An arginine projecting from a helix, with methionine and phenylalanine side chains nearby, was the most distinctive residue of this site on a DUF1330 domain-containing protein from Pseudomonadota. Neighbouring strands added a mix of hydrophobic and charged groups.

The target sequence was: MSKQKGYIYAELVVNDSAYFFNEYMPRVRPVLEQYDAKFLIGQDDPQVIEGGRDVKRVVFIEFDSPERAREFYYSKDYQDVIQYRFDSASAHLYLLDGIET

The binder was a 125-residue nanobody, which began as: QVQLVESGGGLVQAGGSLRLSCAASGRTDIINAMGWFRQAPGKEREFVAAISRSGGSTYYADSVKGRFTISRDNAKNTVYLQMNSLKPEDTAVYYCAASWENVGTGRKEYWVFYWGQGTQVTVSS

In silico complex, binder last:
């Protein structure tokens, strides 16, 4: 059977860097570990080639399946901490289905 | 989970050398960079050095450039910090650090996903 990965891709503007990294990230990391998440990209200040968005941080996170990525995002554990992200950053965040390989 | 265990700290006279080691275990496949931070009494923890998974990219704090060298042995999942020409100002607890993120973007404490317990380095005059 084909293996299909799931993904979270996000473009962020981190408005309060101290709050985001000291309050949000430490709380979300255990939840990400519980869902076996793997960072493929975690980068500040990406080089913007085209487009009009203000982007300060990009993350690209892989999960074992699209269903697993959705389970993470909608989980009680993540939803209990999501307000810390809303309080410190704005985002364009996507749940994505990987191409079957 | 990832565990980091430091070793190699101690007391040394100014001008001397020490080599710190940090062995990583657990889910090391998710670690993209490792490094060292240090904390002197009454000061905030500060970046010292970092190295990429391949060892191809290294970064140093200005205060240690030319004196400290970070390296790694991927077969042992171990990172080393060779500290030469030590000064009393280098006295601190040295913490091994590991991150899920790119080595080139994080020189701040918040880049760190996992910390070791720390090893004391004391440089006497």
């Amino acid at each position: 059977m084909s293996k299909q990965k799931g993904y979270i891709y996000a473009e962020l503007v981190v408005n309060d860097s101290a709050y985001f990294f000291n309050e949000y990230m430490p709380r979300v990391r255990p939840v990400l570990e519980q869902y076996d998440a793997k960072f493929l990209i975690g980068q500040d200040d990406p080089q913007v080639i085209e487009g009009g968005r203000d982007v300060k941080r990009v993350v690209f996170i892989e999960f074992d399946s699209p269903e697993r990525a959705r389970e993470f995002y909608y989980s009680k554990d993540y939803q209990d901490v999501i307000q810390y992200r809303f309080d410190s950053a704005s985002a364009h965040l996507y749940l994505l289905d990987g191409i079957e390989t | 989970q990832v565990q980091l265990v430091e070793s190699g700290g101690g007391l040394v006279q100014a001008g001397g050398s020490l080599r710190l080691s940090c062995a990583a275990s657990g889910r090391t496949d998710i670690i993209n960079a490792m490094g060292w931070f240090r904390q002197a009494p009454g000061k905030e923890r500060e970046f010292v050095a970092a190295i990429s998974r391949s060892g191809g990219s290294t970064y140093y704090a200005d205060s240690v450039k030319g004196r400290f060298t970070i390296s790694r042995d991927n077969a042992k999942n171990t990172v080393y910090l060779q500290m030469n020409s030590l000064k009393p100002e280098d006295t601190a607890v040295y913490y091994c650090a590991a991150s899920w993120e790119n080595v080139g973007t994080g020189r701040k404490e918040y880049w760190v996903f996992y910390w070791g317990q720390g090893t004391q380095v004391t440089v006497s005059s």

All structures and outcomes described here were computed predictions, plausible but never checked by measurement. Residues are numbered sequentially along each chain, not by an antibody scheme.

The first variant combined R27Q in the binder's CDR1 with Y110E in CDR3. The starting design had no reliable placement on the target, so none of its residues had known partners. In the presence of these replacements, predicted binding appeared diminished. The variant could not be placed either, and nothing separated the effect of losing a positive charge from that of trading a ring for an acid.

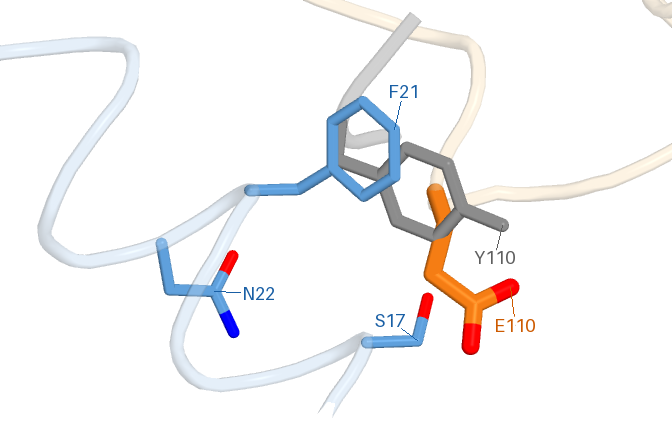
Binder replacement Y110E near target S17, F21 and N22, with the old side chain gray, the new one orange and target residues blue. In every panel, a dashed line is a polar contact in that particular model; some don't hold up in repeat predictions, and the text doesn't count them.

Again from the starting design, Y110I and F113V exchanged two CDR3 aromatics for branched aliphatic residues. My guess from the modelling was that the pair left binding unchanged, and it was not kept. A pose did emerge, in which binder V113 lay against target R29 and shared a backbone hydrogen bond with it, while binder I110 found no lasting partner.

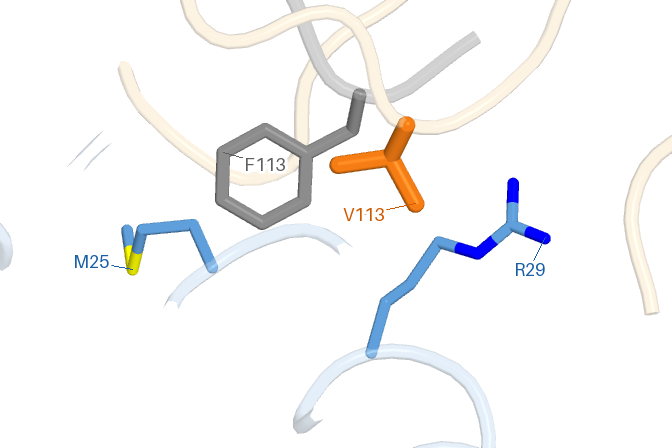
Binder replacement F113V beside target M25 and R29.

R27Q was then made alone, substituting a neutral amide for the CDR1 arginine. Against the best design so far, still the starting one, it likely lost on predicted binding. Its position on the target remained uncertain, but the result suggested that the arginine's charge or reach was useful.

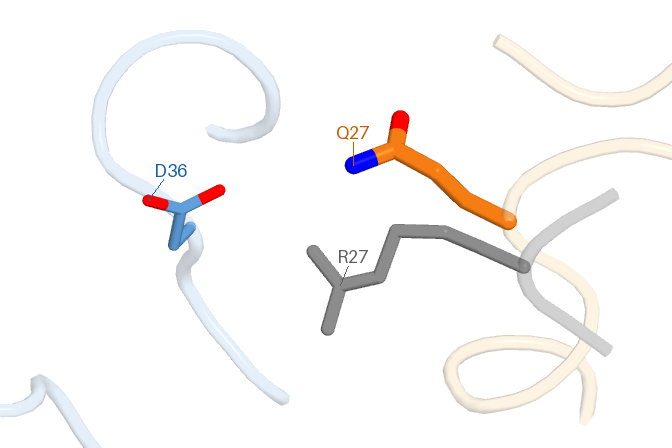
Binder replacement R27Q beside target D36.

The next variant put a hydrophobic side chain into CDR1 with N32I and an acid into CDR3 with T105D. With both present, modelled binding appeared reduced. No dependable pose was available to show which of the small polar residues was missed.

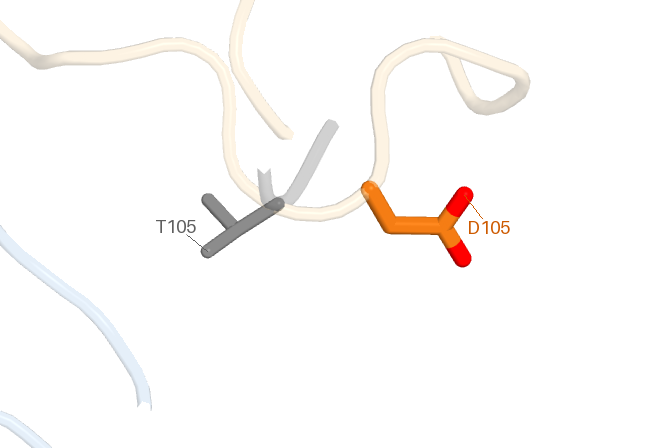
Binder replacement T105D, with the old binder laid onto the new pose and no target residue close enough to draw.

R27K kept a positive charge in CDR1, while the accompanying W100L shrank a CDR3 tryptophan to leucine. My reading of the prediction was that they weakened binding. The complex stayed unresolved, so the cost could have come from losing the guanidinium group, the broad indole ring or both.

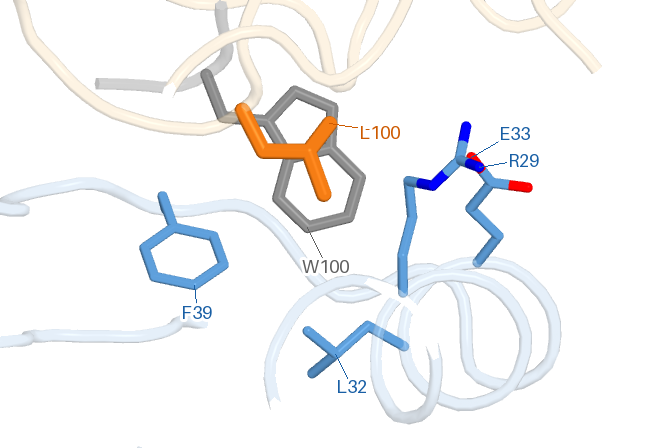
Binder replacement W100L among target R29, L32, E33 and F39.

D29V and Y110F removed an acid from the binder's CDR1 and a hydroxyl from its CDR3. Compared with the starting design, this more hydrophobic variant was predicted to lose on binding. It settled into no clear pose, leaving the loss unexplained.

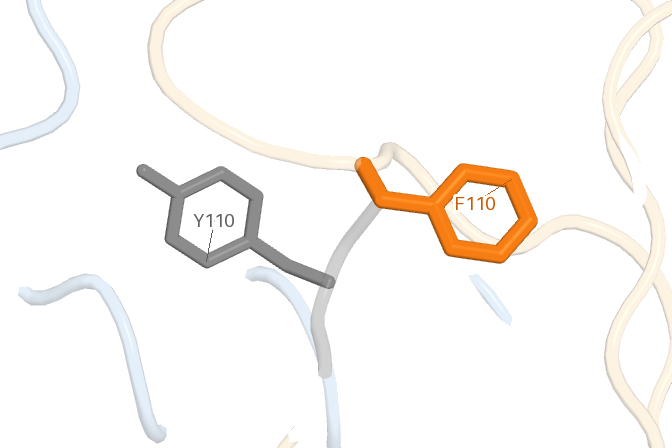
Binder replacement Y110F, with the old binder superimposed on the new pose and no target residue within drawing range.

Y110D by itself replaced the CDR3 tyrosine with a short acidic side chain. In its presence, computed binding appeared diminished. Contacts could not be assigned, and either the missing ring or a charge held close to the backbone might have been responsible.

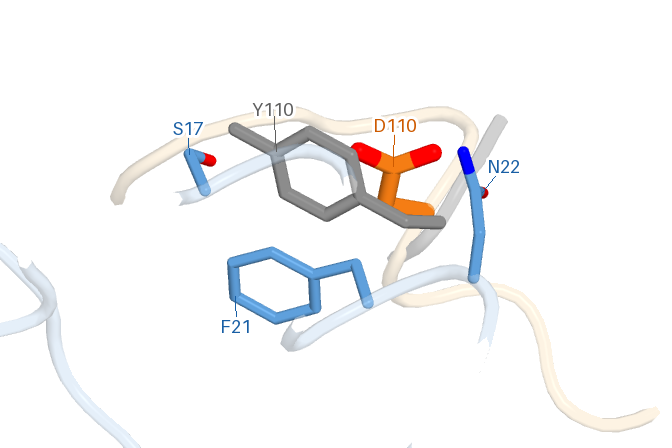
Binder replacement Y110D near target S17, F21 and N22.

W100V and E101Y together shifted aromatic bulk one step along CDR3 and removed a negative charge. My guess from the prediction was that they weakened binding. With no trustworthy arrangement of the two proteins, neither replacement could be singled out.

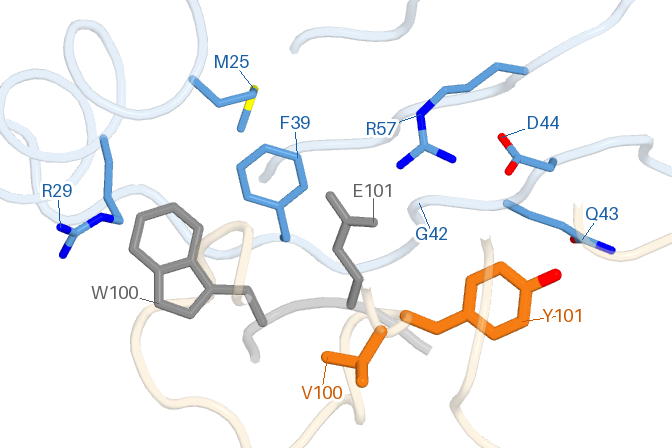
Binder replacements W100V and E101Y, with target residues including R29, F39, D44 and R57.

W100F and N102S kept an aromatic and a polar residue in CDR3 but made each smaller. Against the best design so far, the pair likely lost on modelled binding. Again the pose was uncertain, although the outcome hinted that size or shape mattered at one or both positions.

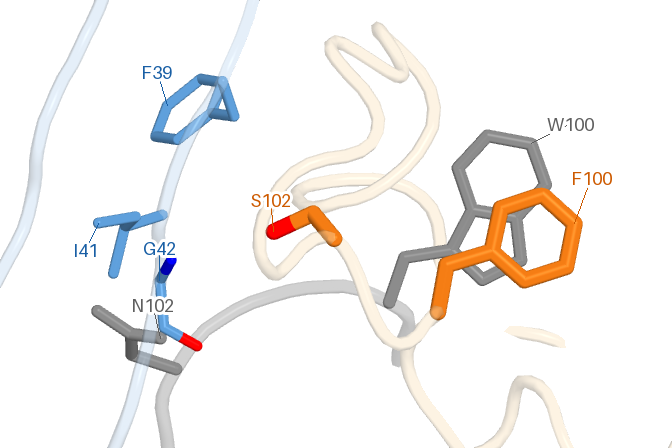
Binder replacements W100F and N102S near target F39, I41 and G42, with the old binder laid onto the new pose.

I30S swapped a hydrophobic CDR1 residue for a small polar one. With this replacement, predicted binding appeared unaffected, and the starting design stayed in place. The variant could be positioned on the target, but binder S30 made no consistent contact, which fitted a position of little direct importance.

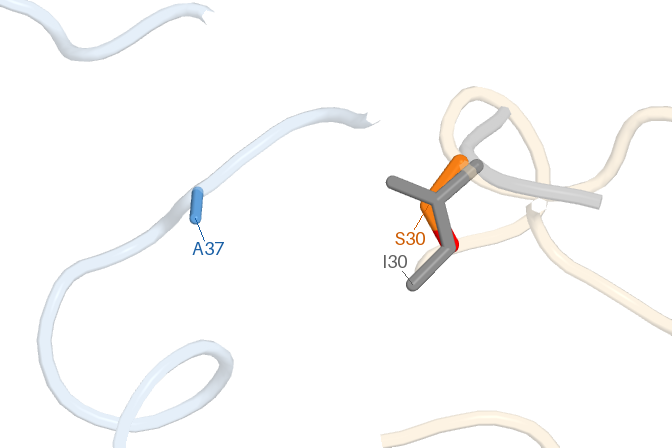
Binder replacement I30S near target A37.

At the end of CDR3, F113Y added a hydroxyl and Y114R replaced a ring with a positive charge. I read the prediction as leaving binding about the same, and neither was carried forward. No reliable pose showed whether both were tolerated or their effects cancelled.

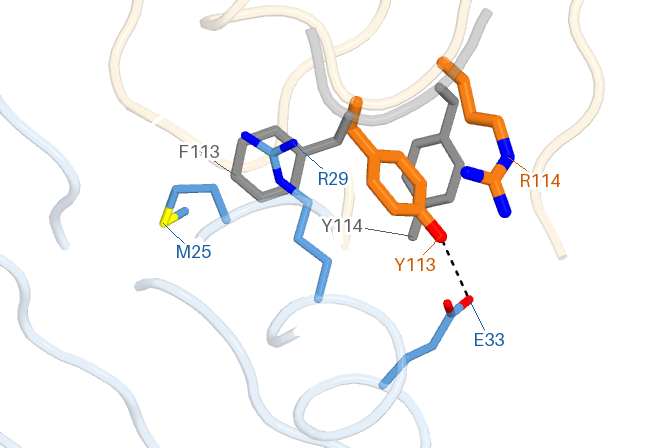
Binder replacements F113Y and Y114R beside target M25, R29 and E33.

I30S returned alongside G106I, which gave a flexible CDR3 glycine a branched side chain. Against the starting design, the pair likely won on predicted binding, and it became the best design so far. The complex had a defined pose, yet neither new residue touched the target steadily, so their contacts did not explain the gain. Because I30S alone had tied, the comparison pointed to G106I, at least in the company of S30. Isoleucine permits fewer backbone conformations than glycine and may have steadied the loop.

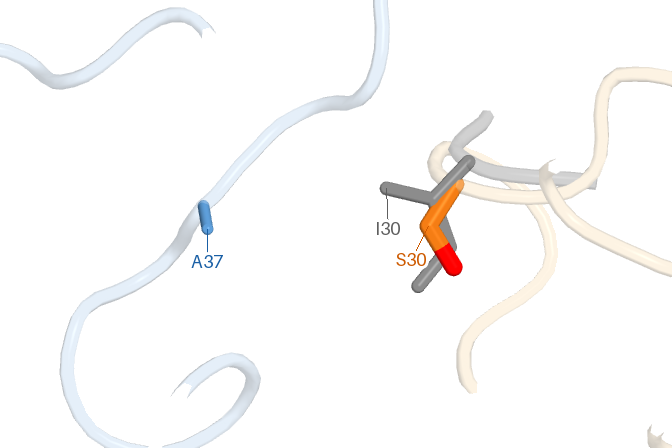
Binder replacement I30S, from the variant also carrying G106I, near target A37.

N102D and Y110K were made on that new background. Binder N102 had rested on target G42, hydrogen bonding with its backbone and with target Q43, while binder Y110 had leaned on target F21. In the presence of the two charged replacements, predicted binding appeared greatly diminished. The defined pose was lost. Aspartate lacks the hydrogen bond donor of asparagine's side chain, and lysine may have suited the phenylalanine surface poorly, but the effects could not be separated.

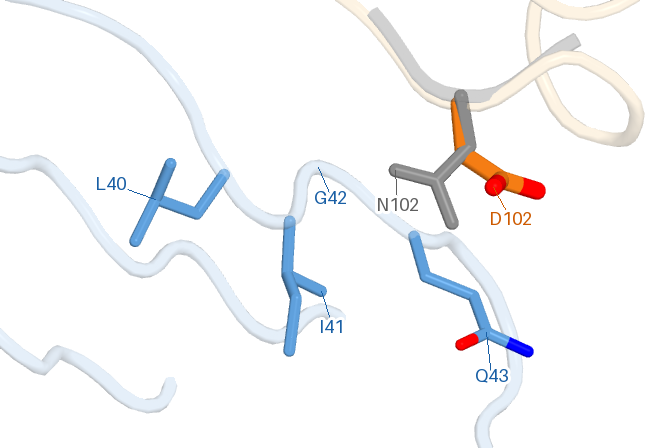
Binder replacement N102D beside target L40, I41, G42 and Q43.

N102S alone shortened the residue that had engaged target G42 and Q43. My guess from the modelling was that it weakened binding severely. The binder could no longer be placed with confidence, suggesting that a serine hydroxyl could not reproduce the amide's reach and fit along this strand.

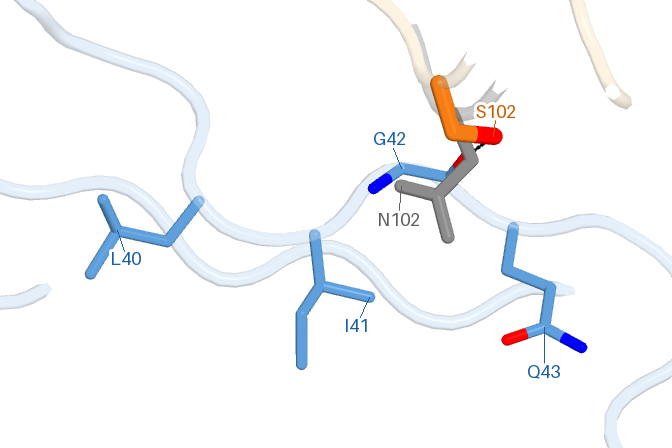
Binder replacement N102S beside the target strand from L40 to Q43.

F113W enlarged a CDR3 ring that had lain against target M25 and R29. Against the best design so far, it won on predicted binding by a wide margin and was carried forward with I30S and G106I. Binder W113 kept those partners, reached target F39 and gained a backbone hydrogen bond with target R29. Elsewhere, binder W100 lost contact with target R29, and binder N102 lost its hydrogen bond to target Q43. The larger indole probably covered the hydrophobic surface between helix and strand well enough to outweigh those losses.

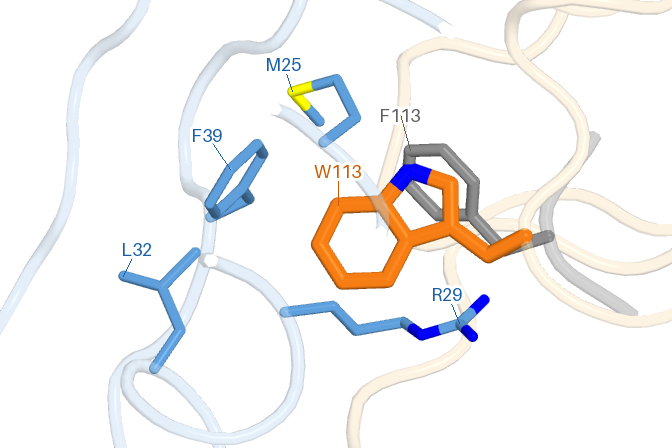
Binder replacement F113W among target M25, R29, L32 and F39.

K108P and W113D came next. Binder K108 had formed salt bridges with target D44 and D45, and the tryptophan had covered target M25, R29 and F39. With both replacements present, computed binding appeared sharply reduced. No credible pose remained. Putting a carboxylate on a largely hydrophobic patch was a plausible cause, but proline also removed the charge pairing and could have distorted the loop.

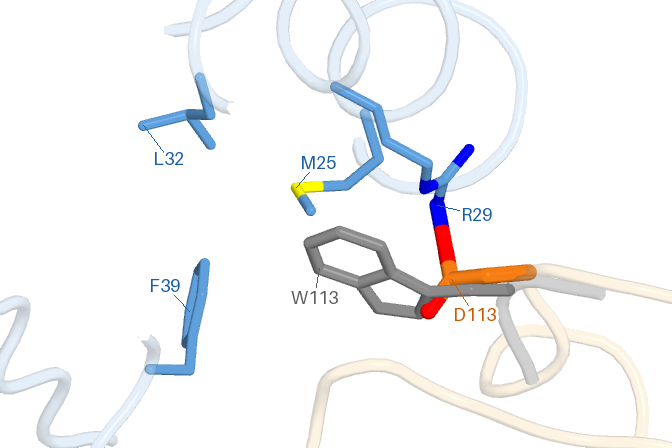
Binder replacement W113D among target M25, R29, L32 and F39.

N102S was repeated in the design carrying W113, where the asparagine had both pressed against target G42 and hydrogen bonded with its backbone. I took the prediction to mean weaker binding, though the drop was smaller than before. This time the pose survived, and binder S102 kept the hydrogen bonds while losing the packing. The tryptophan may have anchored the loop enough to cushion the change, but asparagine was preferred on both backgrounds.

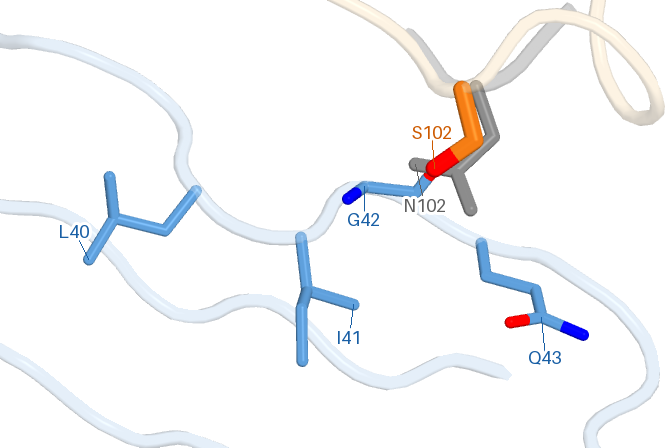
Binder replacement N102S in the W113 background, beside target L40, I41, G42 and Q43.

K108R and Y110E changed the lysine that had paired with target D44 and D45 and the tyrosine that had touched target F21. Against the best design so far, they likely won on predicted binding, and both were kept. Binder R108 formed a salt bridge with D44 only, while binder E110 still lay against F21 and gained a backbone hydrogen bond with target R29. Binder V112 also gained a backbone hydrogen bond with that arginine, binder N102 came to rest on target Q43, and binder E101 lost contact with target G42. The loop may have settled more closely around R29, but neither replacement could be credited alone. Acids at binder position 110 had appeared in losing variants of the starting design, so any benefit probably depended on context.

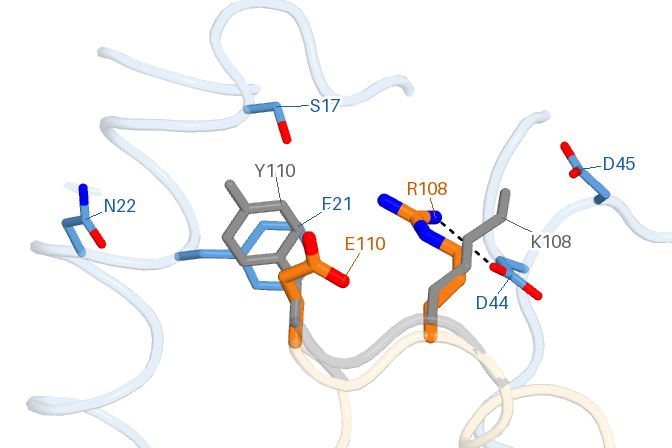
Binder replacements K108R and Y110E near target S17, F21, N22, D44 and D45.

The best design overall carried I30S, G106I, K108R, Y110E and F113W. It had a confidently modelled interface and was predicted to bind far better than the starting design.

Its sequence was: QVQLVESGGGLVQAGGSLRLSCAASGRTDSINAMGWFRQAPGKEREFVAAISRSGGSTYYADSVKGRFTISRDNAKNTVYLQMNSLKPEDTAVYYCAASWENVGTIRREEWVWYWGQGTQVTVSS

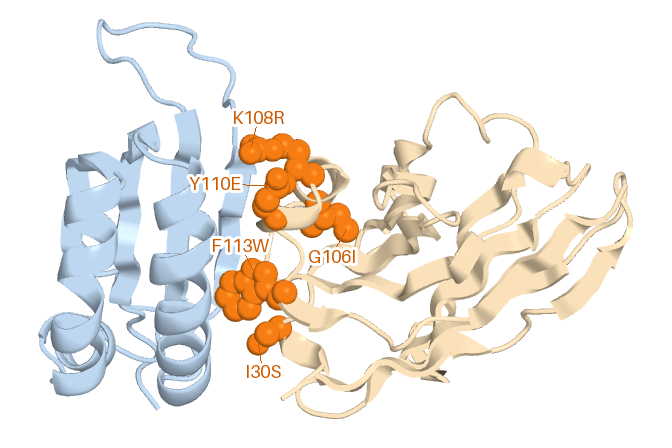
The whole final complex, with the target pale blue, the binder pale orange and side chains that differ from the start shown as orange spheres.

Taken together, the predictions favored a CDR3 that laid large aromatic residues across the target's hydrophobic surface. The clearest case was tryptophan at binder position 113, which finished against target R29 and F39. Binder W100 covered target L32, E33, A37 and F39, and every variant that shrank it lost, although each carried another replacement. Binder W111, never varied, spanned target F20, F21, M25 and R57. Target R29 also drew backbone hydrogen bonds from binder E110 and V112, so loop shape probably mattered too, as the gain on adding isoleucine at binder position 106 had hinted.

Along the target's strands, the predictions favored neutral polar residues that could bond to backbone, above all asparagine at binder position 102 against target G42. Binder N32 bonded similarly to target F39, and binder T105 to target G42 and D44. Complementary charges surrounded this core, with binder R27 opposite target D36, binder R108 opposite target D44 and binder E101 opposite target R57, while binder Y114 hydrogen bonded to target E33. The changes most clearly disfavored in the binder were shortening N102 to serine, neutralizing R27 with glutamine and, in the starting design, putting aspartate at 110. Paired replacements also argued, less directly, against acids at 102, 105 or 113, proline at 108 and smaller side chains at 100.